The target is a bacterial cytoplasmic protein with this sequence: MHNKTYLEKVNRCGCFHCLEIFSPDEIFEWIDNEDTALCPYCGIDSVIGESDVLHITEEFLKGMRKRWFSLE

The starting binder is a nanobody with this sequence: QVQLVESGGGLVQPGGSLRLSCAASGFTLSPNAINWYRQVPGQGLEWVTSINSYGRTKYADSVKGRFTVSRDNPKSTVSLQMNSLKPEDTGVYYCMAAVIEHRLEYHWGQGTQVTVSS

This is the structural model for those sequences.
């Protein structure tokens, strides 16, 4: 997963559990010595950051949700 | 020791309402969030809604505007108010608590059946 140093530098984050897309500034809980963000909406450790090579869309997040959680 | 118990399920006509409860006990630390899921017949498990420890909520598109999740901190419960129910809302509804103990731990309830039928 993306750690705090990385996520604080991205423009957007996405949660591949609840599908919320949000600013890294909204993240207020971290675990694993700041290696893992918790989603500020659903509380799950399923946060990723957007980059030039990884664009966050609802479709992308749904695909990750299906793969990681087996959720529809 | 840690336990979640759902209640309030039942049979209701389309357009009706139900209020589900998720009662939490045995937690040493307050959950980071409570999430609701449902198992709809013929489909996989579906995430429905979440509420975090500060009261922030998120809803799946399929229930947005019809369902409302809320906390009752004095009673250590989370409620799911379901209005304008449709036959496609039929399923077993589960609550899940995400809690930071030694690591992030997930605790599931046993589920409560909701049936929406004429």
């Amino acid at each position: 997963m993306h750690n705090k140093t990385y996520l604080e530098k991205v423009n957007r984050c996405g949660c591949f559990h609840c599908l919320e897309i949000f600013s890294p500034d909204e993240i207020f809980e971290w675990i694993d010595n700041e290696d893992t963000a918790l989603c500020p909406y659903c509380g799950i450790d399923s946060v990723i950051g957007e980059s030039d090579v990884l664009h966050i869309t609802e479709e992308f997040l749904k695909g990750m949700r299906k793969r990681w959680f087996s959720l529809e | 020791q840690v336990q979640l118990v759902e209640s309030g399920g039942g049979l209701v006509q389309p357009g009706g309402s139900l209020r589900l409860s998720c009662a939490a006990s045995g937690f040493t630390l307050s959950p980071n969030a409570i999430n609701w899921y449902r198992q709809v017949p013929g489909q996989g498990l579906e995430w429905v809604t979440s509420i975090n420890s500060y009261g922030r909520t998120k809803y799946a598109d399929s229930v947005k505007g019809r369902f409302t999740v809320s906390r009752d901190n004095p009673k250590s419960t989370v409620s799911l108010q379901m209005n304008s129910l449709k036959p496609e809302d039929t399923g077993v509804y589960y609550c899940m608590a995400a809690v930071i103990e030694h690591r992030l731990e997930y605790h599931w309830g046993q589920g409560t059946q909701v049936t929406v039928s004429s």

The site centres on the target's loop from Leu38 to Asp45, along with His17 to Glu20, Glu26 to Asp32 and the C-terminal tail. The binder meets it with all three CDRs and part of its framework. Residues are numbered sequentially along each chain, not by an antibody scheme. Every structure and binding outcome here is a computer prediction, and none has been measured.

The first candidate has serine in place of Lys58, a CDR2 residue that packs on the target's Cys18 and forms a salt bridge with Glu20. The resulting binder is predicted to be tighter than the starting design, and the edit is kept. Ser58 still touches Cys18, hydrogen-bonds to Glu20 and also reaches Tyr41. A short polar side chain probably fits here more easily than a long, flexible one.

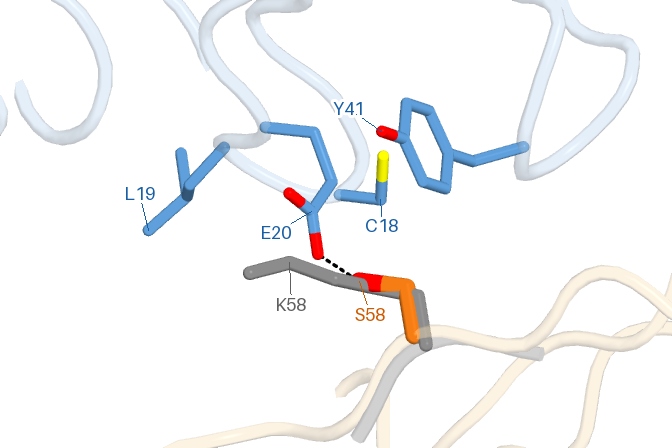
Serine in place of Lys58 near the target's Cys18, Glu20 and Tyr41, with the old side chain gray, the new one orange and target residues blue. These views use one predicted model apiece and draw its polar contacts as dashes; the description keeps to bonds found in a majority of the models.

Next come threonine in place of Ser50, phenylalanine in place of Tyr54 and leucine in place of Thr57. The old CDR2 residues pack on the target's Cys42, pack on Phe28, and graze Glu20 and Tyr41, respectively. The prediction is a large regression from the best design so far. No reliable complex emerges, so contacts cannot identify the cause.

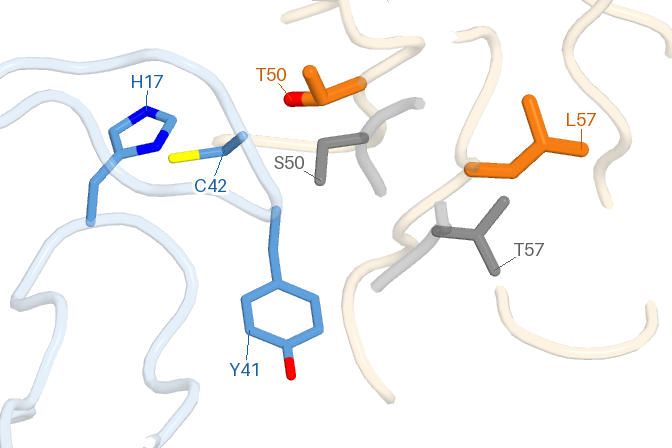
Threonine in place of Ser50 and leucine in place of Thr57, with the target's His17, Tyr41 and Cys42.

The third candidate has alanine in place of Ser50, arginine in place of Tyr54 and, in CDR3, histidine in place of Ile100, which packs on the target's Glu29, Ile31 and Leu38. The computed verdict is beneficial, and all three edits carry forward. Ala50 and Arg54 retain the contacts with Cys42 and Phe28. His100 still packs on Ile31 and Leu38 but hydrogen-bonds to Glu29. Its polar ring plausibly suits this partly greasy, partly acidic patch, though the credit cannot be divided among the edits.

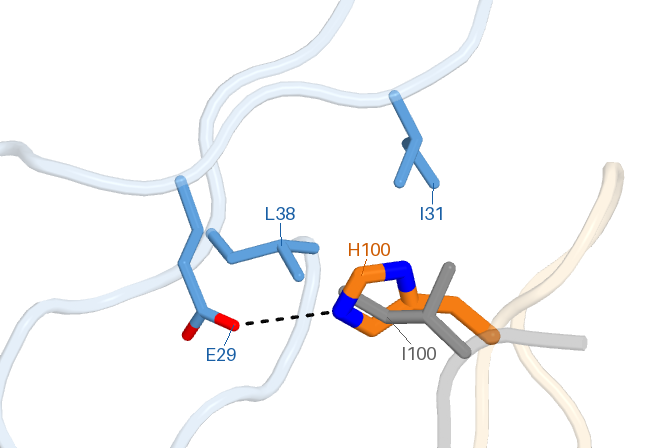
Histidine in place of Ile100, with the target's Glu29, Ile31 and Leu38.

Now asparagine goes in place of Pro31, leucine in place of Asn52 and tyrosine in place of Arg56. Pro31, in CDR1, grazes the target's Glu29, Asn52 hydrogen-bonds to the Pro40 backbone, and Arg56 bonds to Glu26 and Tyr41. Carrying these edits, the modelled complex appears less stable than the best design so far. Leu52 and Tyr56 offer only packing, and the binder's Ser58 lets go of Glu20. The lost polar bonds are a likely cost.

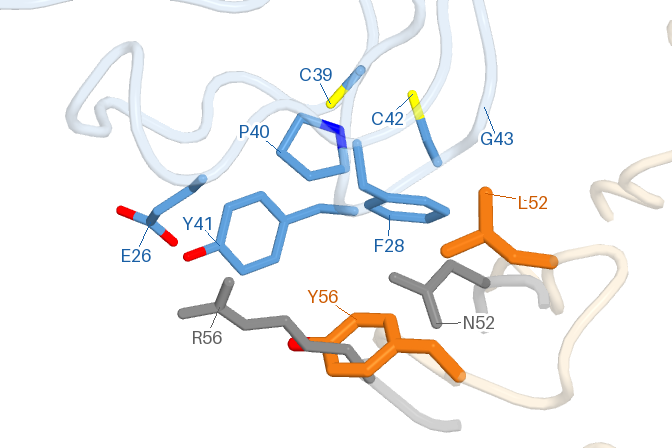
Leucine in place of Asn52 and tyrosine in place of Arg56, with the target's Glu26, Phe28 and Cys39 to Gly43.

Another candidate has phenylalanine in place of Ala50, tryptophan in place of Arg54 and tyrosine in place of Arg56, changing the partners of the target's Cys42, Phe28 and Glu26. As far as predicted binding goes, the combination is severely detrimental. The binder finds no dependable position, perhaps because the rings crowd CDR2 while removing its salt bridge.

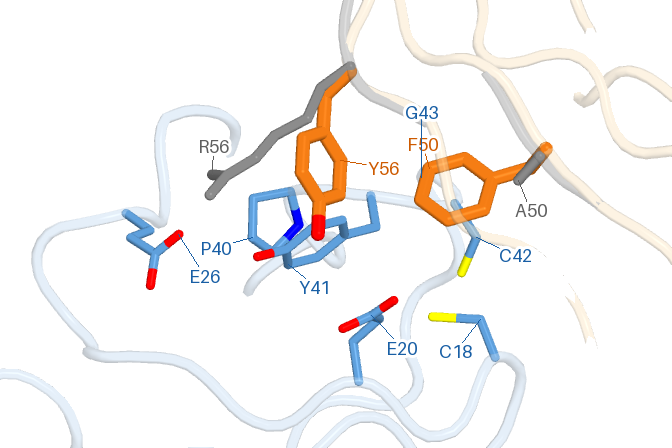
Phenylalanine in place of Ala50 and tyrosine in place of Arg56, overlaid on the earlier pose near the target's Glu26, Tyr41 and Cys42.

Consider leucine in place of Ile51, glycine in place of Asn52 and tryptophan in place of Tyr106. Ile51 grazes the target's Tyr41, Asn52 sits on Pro40 and Tyr41, and Tyr106, in CDR3, packs on Ile44 and hydrogen-bonds to Asp45. These edits are expected to strengthen binding, and all three join the best design so far. Leu51 remains peripheral, Gly52 bonds backbone to backbone with Tyr41, and the binder's Ser53 gains a hydrogen bond to Glu29. Trp106 gives up Asp45 but spans Ile44 and Phe69. Both the new bonds and the broader nonpolar contact may help.

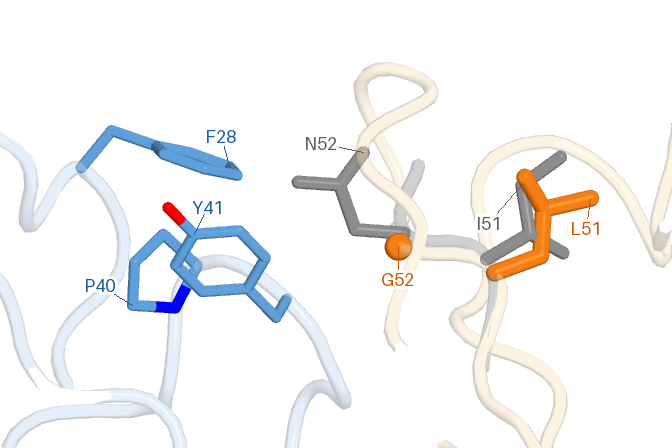
Glycine in place of Asn52 and leucine in place of Ile51, with the target's Phe28, Pro40 and Tyr41.

The next edits are glutamine in place of Asn35, leucine in place of Ala50 and leucine in place of Arg54. Asn35, in CDR1, hydrogen-bonds to the backbone of the target's Cys42, and the others pack on Cys42 and Phe28. The result is a far looser predicted binder than the best design so far, with no credible pose. Two enlarged side chains may be too much around Cys42.

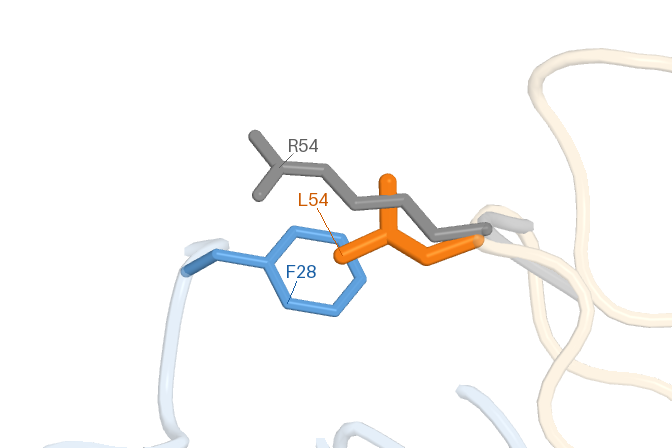
Leucine in place of Arg54, overlaid on the earlier pose beside the target's Phe28.

Three starting residues then return: serine in place of Ala50, lysine in place of Ser58 and tyrosine in place of Trp106. The outgoing residues touch the target's Cys42, Glu20 and Phe69, among others. The prediction is a regression from the best design so far. The salt bridge to Glu20 and the hydrogen bond to Asp45 reappear, but apparently do not repay the packing lost by position 58 on Tyr41 and position 106 on Phe69.

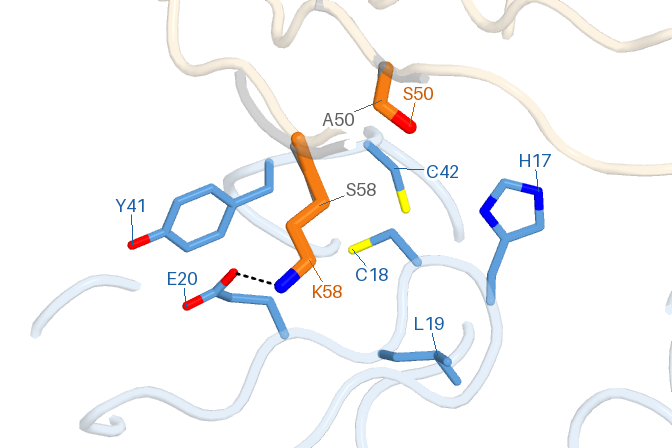
Lysine in place of Ser58 and serine in place of Ala50, with the target's His17 to Glu20, Tyr41 and Cys42.

The following candidate has isoleucine in place of Ala50, isoleucine in place of Ser53 and phenylalanine in place of Arg54, which contact the target's Cys42, Glu29 and Phe28 in turn. The computed verdict is strongly detrimental, and the binder's placement is uncertain. Isoleucine cannot supply the hydrogen bond to Glu29, and position 50 may again be overfilled.

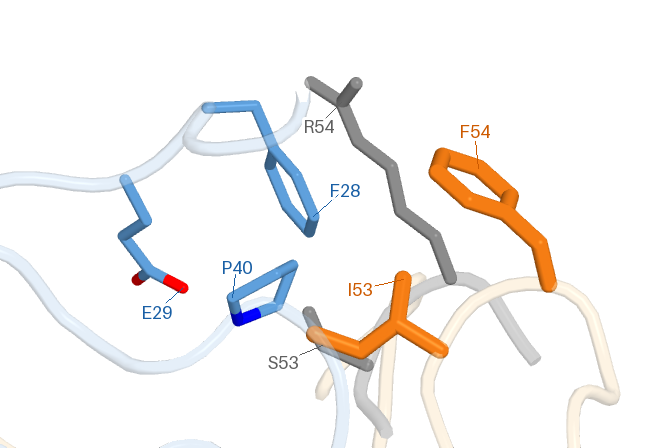
Isoleucine in place of Ser53 and phenylalanine in place of Arg54, with the target's Phe28, Glu29 and Pro40.

A single edit puts tyrosine in place of Ser58, which lies among the target's Cys18, Glu20 and Tyr41. Carrying it, the modelled complex appears far less stable than the best design so far and has no trustworthy arrangement. A space that accepts serine, and flexible lysine less well, probably cannot hold a rigid ring.

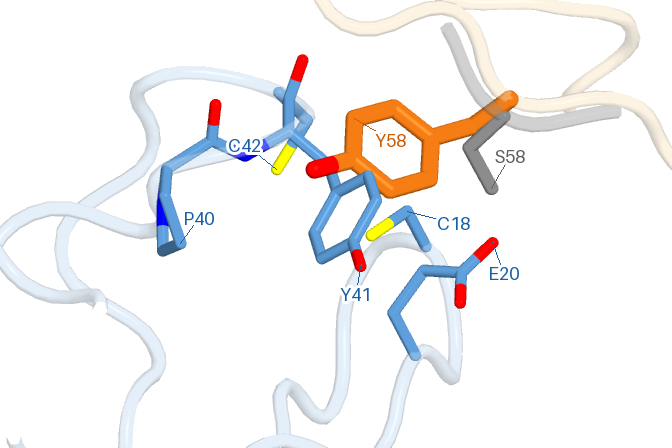
Tyrosine in place of Ser58, overlaid on the earlier pose near the target's Cys18, Glu20 and Tyr41.

In CDR3, glutamine goes in place of Met96, asparagine in place of His100 and tyrosine in place of Leu104. Met96 grazes the target's Ile44, His100 engages Glu29, Ile31 and Leu38, and Leu104 packs on Leu38, Ile44 and Asp45. For predicted binding, these edits are detrimental. Gln96 stays marginal, while neither Asn100 nor Tyr104 holds a lasting contact, suggesting that much of this loop's grip is lost.

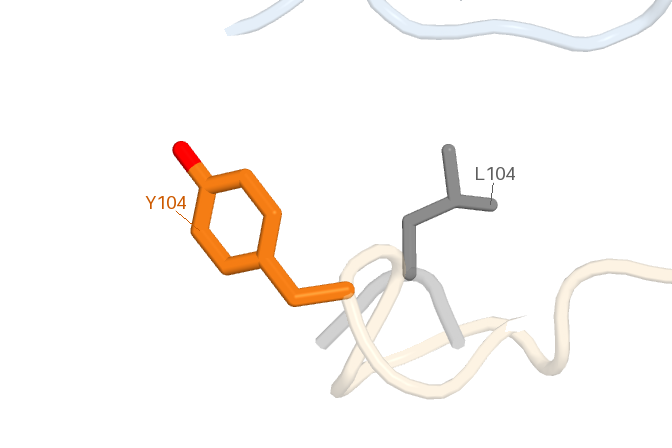
Tyrosine in place of Leu104, with the old binder overlaid on the new pose and no target residue close enough to draw.

Next are glutamate in place of Arg54, glycine in place of Arg56 and arginine in place of Ala98. Arg54 rests on the target's Phe28, Arg56 pairs with Glu26, and Ala98 brushes Gly43 and Ile44. The edits are expected to weaken binding greatly, and no convincing complex forms. Removing two positive charges and adding a negative one near Glu26 and Glu29 is a plausible cause, as is bulk at position 98.

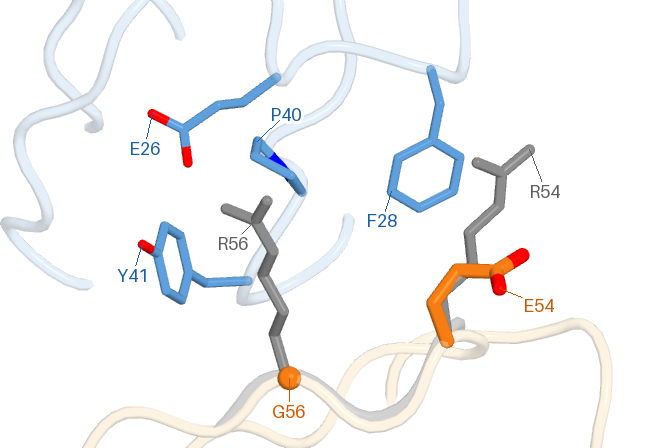
Glycine in place of Arg56 and glutamate in place of Arg54, overlaid on the earlier pose near the target's Glu26, Phe28, Pro40 and Tyr41.

Another candidate has glycine in place of Ala33, proline in place of Ala50 and tyrosine in place of Arg56. Ala33, in CDR1, skims the target's Cys42 and Gly43, Ala50 packs on Cys42, and Arg56 holds Glu26 and Tyr41. It is predicted to bind far more loosely than the best design so far, without a reliable pose. Proline may distort the binder's strand, and tyrosine cannot form the salt bridge.

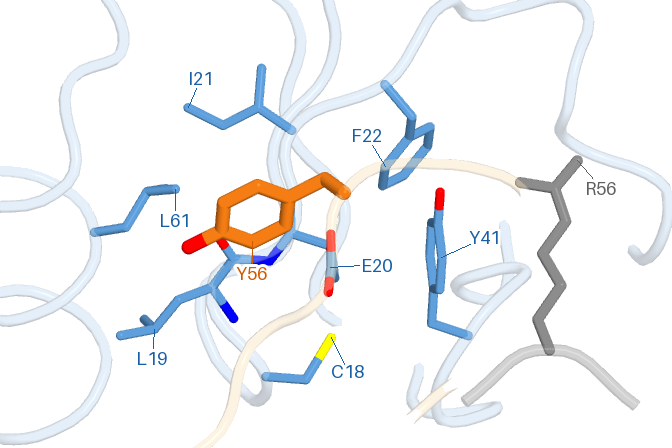
Tyrosine in place of Arg56, overlaid on the earlier pose near the target's Cys18 to Phe22 and Tyr41.

Now glycine goes in place of Asn35, valine in place of Leu51 and threonine in place of Leu104. The old residues bond to the target's Cys42 backbone, graze Tyr41, and cover Leu38 and Ile44, respectively. The prediction is a steep regression from the best design so far, leaving the pose unresolved. Losing a hydrogen bond and nonpolar surface together could explain it.

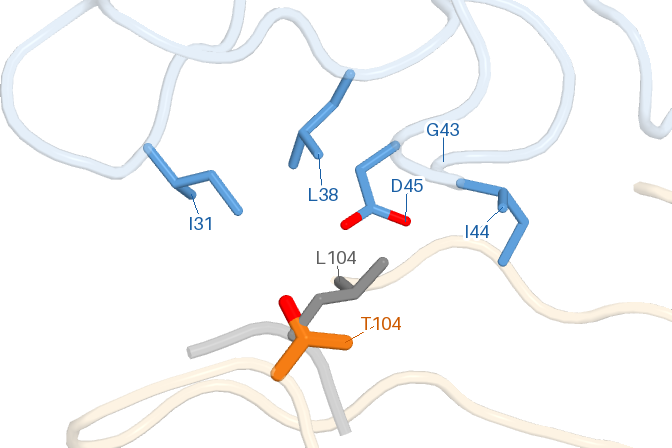
Threonine in place of Leu104, overlaid on the earlier pose near the target's Leu38, Ile44 and Asp45.

The next candidate has arginine in place of Gly52, arginine in place of His100 and alanine in place of Leu104, whose partners include the target's Tyr41, Glu29 and Ile44, respectively. The computed verdict is detrimental. Both arginines form salt bridges with Glu29, and Arg52 packs widely, but positions 100 and 104 lose their packing on Ile31, Leu38 and Ile44. Extra charge pairs seem unable to replace that coverage.

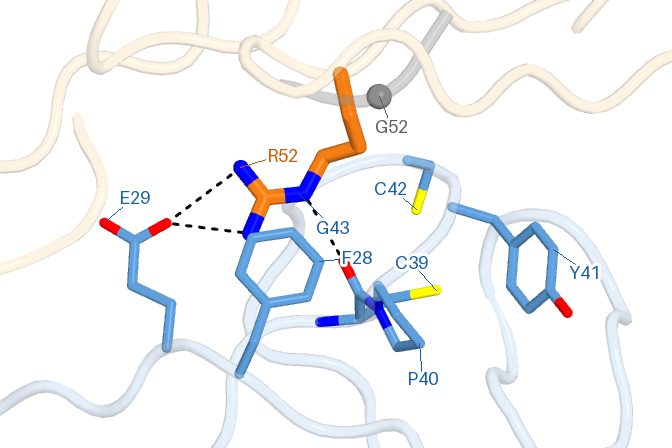
Arginine in place of Gly52, with the target's Phe28, Glu29 and Cys39 to Gly43.

Then come glutamine in place of Ala33, phenylalanine in place of Leu51 and proline in place of Leu104. The first two lightly touch the target's Tyr41 to Gly43 stretch, while Leu104 packs on Leu38, Ile44 and Asp45. With these edits, the modelled complex appears much less stable than the best design so far. No pose is dependable enough to show why, though proline could reshape CDR3.

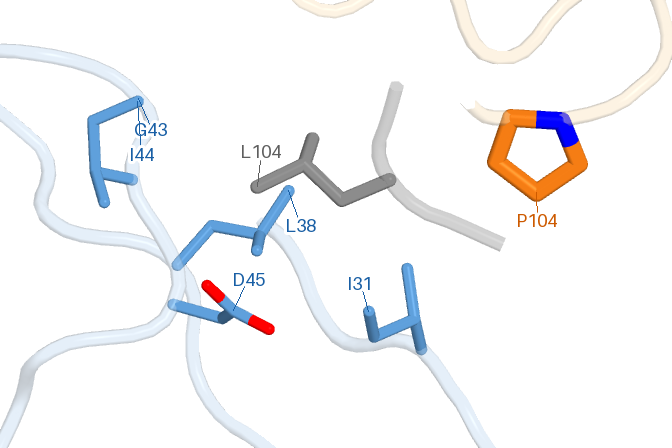
Proline in place of Leu104, overlaid on the earlier pose near the target's Leu38, Ile44 and Asp45.

A lone edit puts isoleucine in place of Gly52, the backbone partner of the target's Tyr41. For predicted binding, it is about neutral, and glycine stays. Ile52 loses the backbone bond but packs on Phe28 and Pro40 to Cys42. This position evidently has room, and the gains and losses seem to cancel.

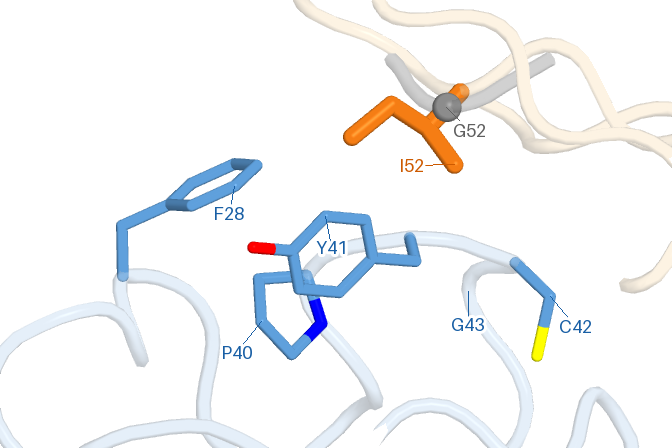
Isoleucine in place of Gly52, with the target's Phe28 and Pro40 to Gly43.

One candidate has isoleucine in place of Leu29, serine in place of Ala50 and tyrosine in place of Trp106. Leu29, in CDR1, has no lasting target contact, Ala50 touches the target's Cys42, and Trp106 covers Ile44 and Phe69. The edits are expected to weaken binding. Ile29 remains out of contact and Ser50 keeps Cys42, but Tyr106 misses Phe69 and the binder's Leu104 leaves Leu38. Reduced nonpolar packing is a likely reason.

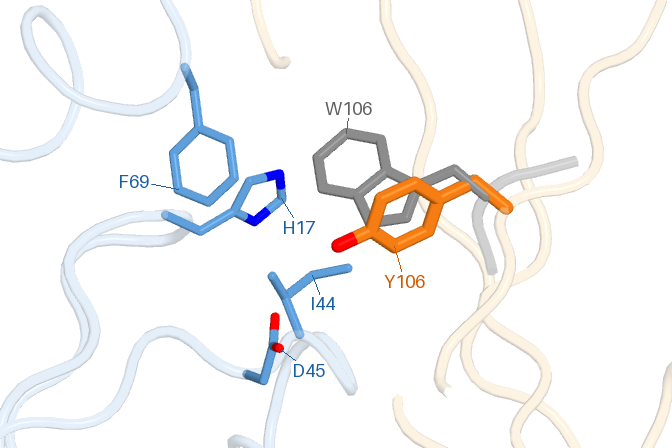
Tyrosine in place of Trp106, with the target's His17, Ile44, Asp45 and Phe69.

The best design overall is the sixth candidate, which carries Ala50, Leu51, Gly52, Arg54, Ser58, His100 and Trp106. It has a confidently modelled interface and is predicted to bind far better than the start. Its sequence is: QVQLVESGGGLVQPGGSLRLSCAASGFTLSPNAINWYRQVPGQGLEWVTALGSRGRTSYADSVKGRFTVSRDNPKSTVSLQMNSLKPEDTGVYYCMAAVHEHRLEWHWGQGTQVTVSS

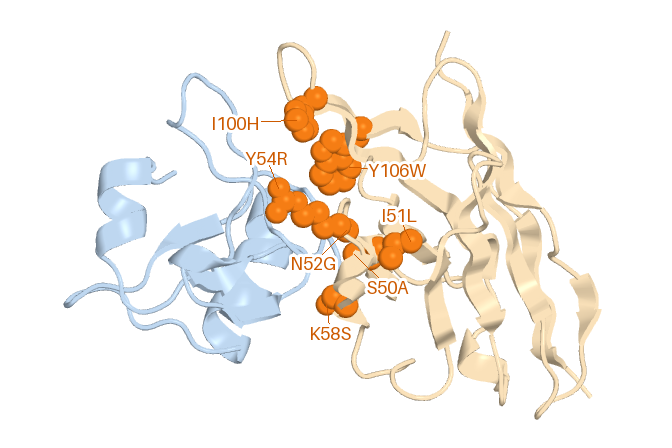
The final complex, with the target pale blue, the binder pale orange and side chains that differ from the start as orange spheres.

Against this target, the predictions favor small binder residues beside Tyr41 and Cys42: alanine at 50 and serine at 58, with Asn35 bonding to the target's backbone. Position 52 accepts glycine or isoleucine. They favor hydrogen-bond donors facing the target's glutamates, with Ser58 at Glu20, Arg56 at Glu26, and Ser53 and His100 at Glu29. They also favor nonpolar cover from the binder's Leu104 and Trp106 over Leu38, Ile44 and Phe69. The framework's Tyr37, Leu45 and Trp47 hold the target's His17, Cys18 and tail, but were never varied.

The clearest thing to avoid is a bulky ring at binder position 58. Candidates with anything larger than serine at 50, or without Asn35, Arg56 or Leu104, are also all predicted to bind less well, although each carries several edits and no single one can be blamed.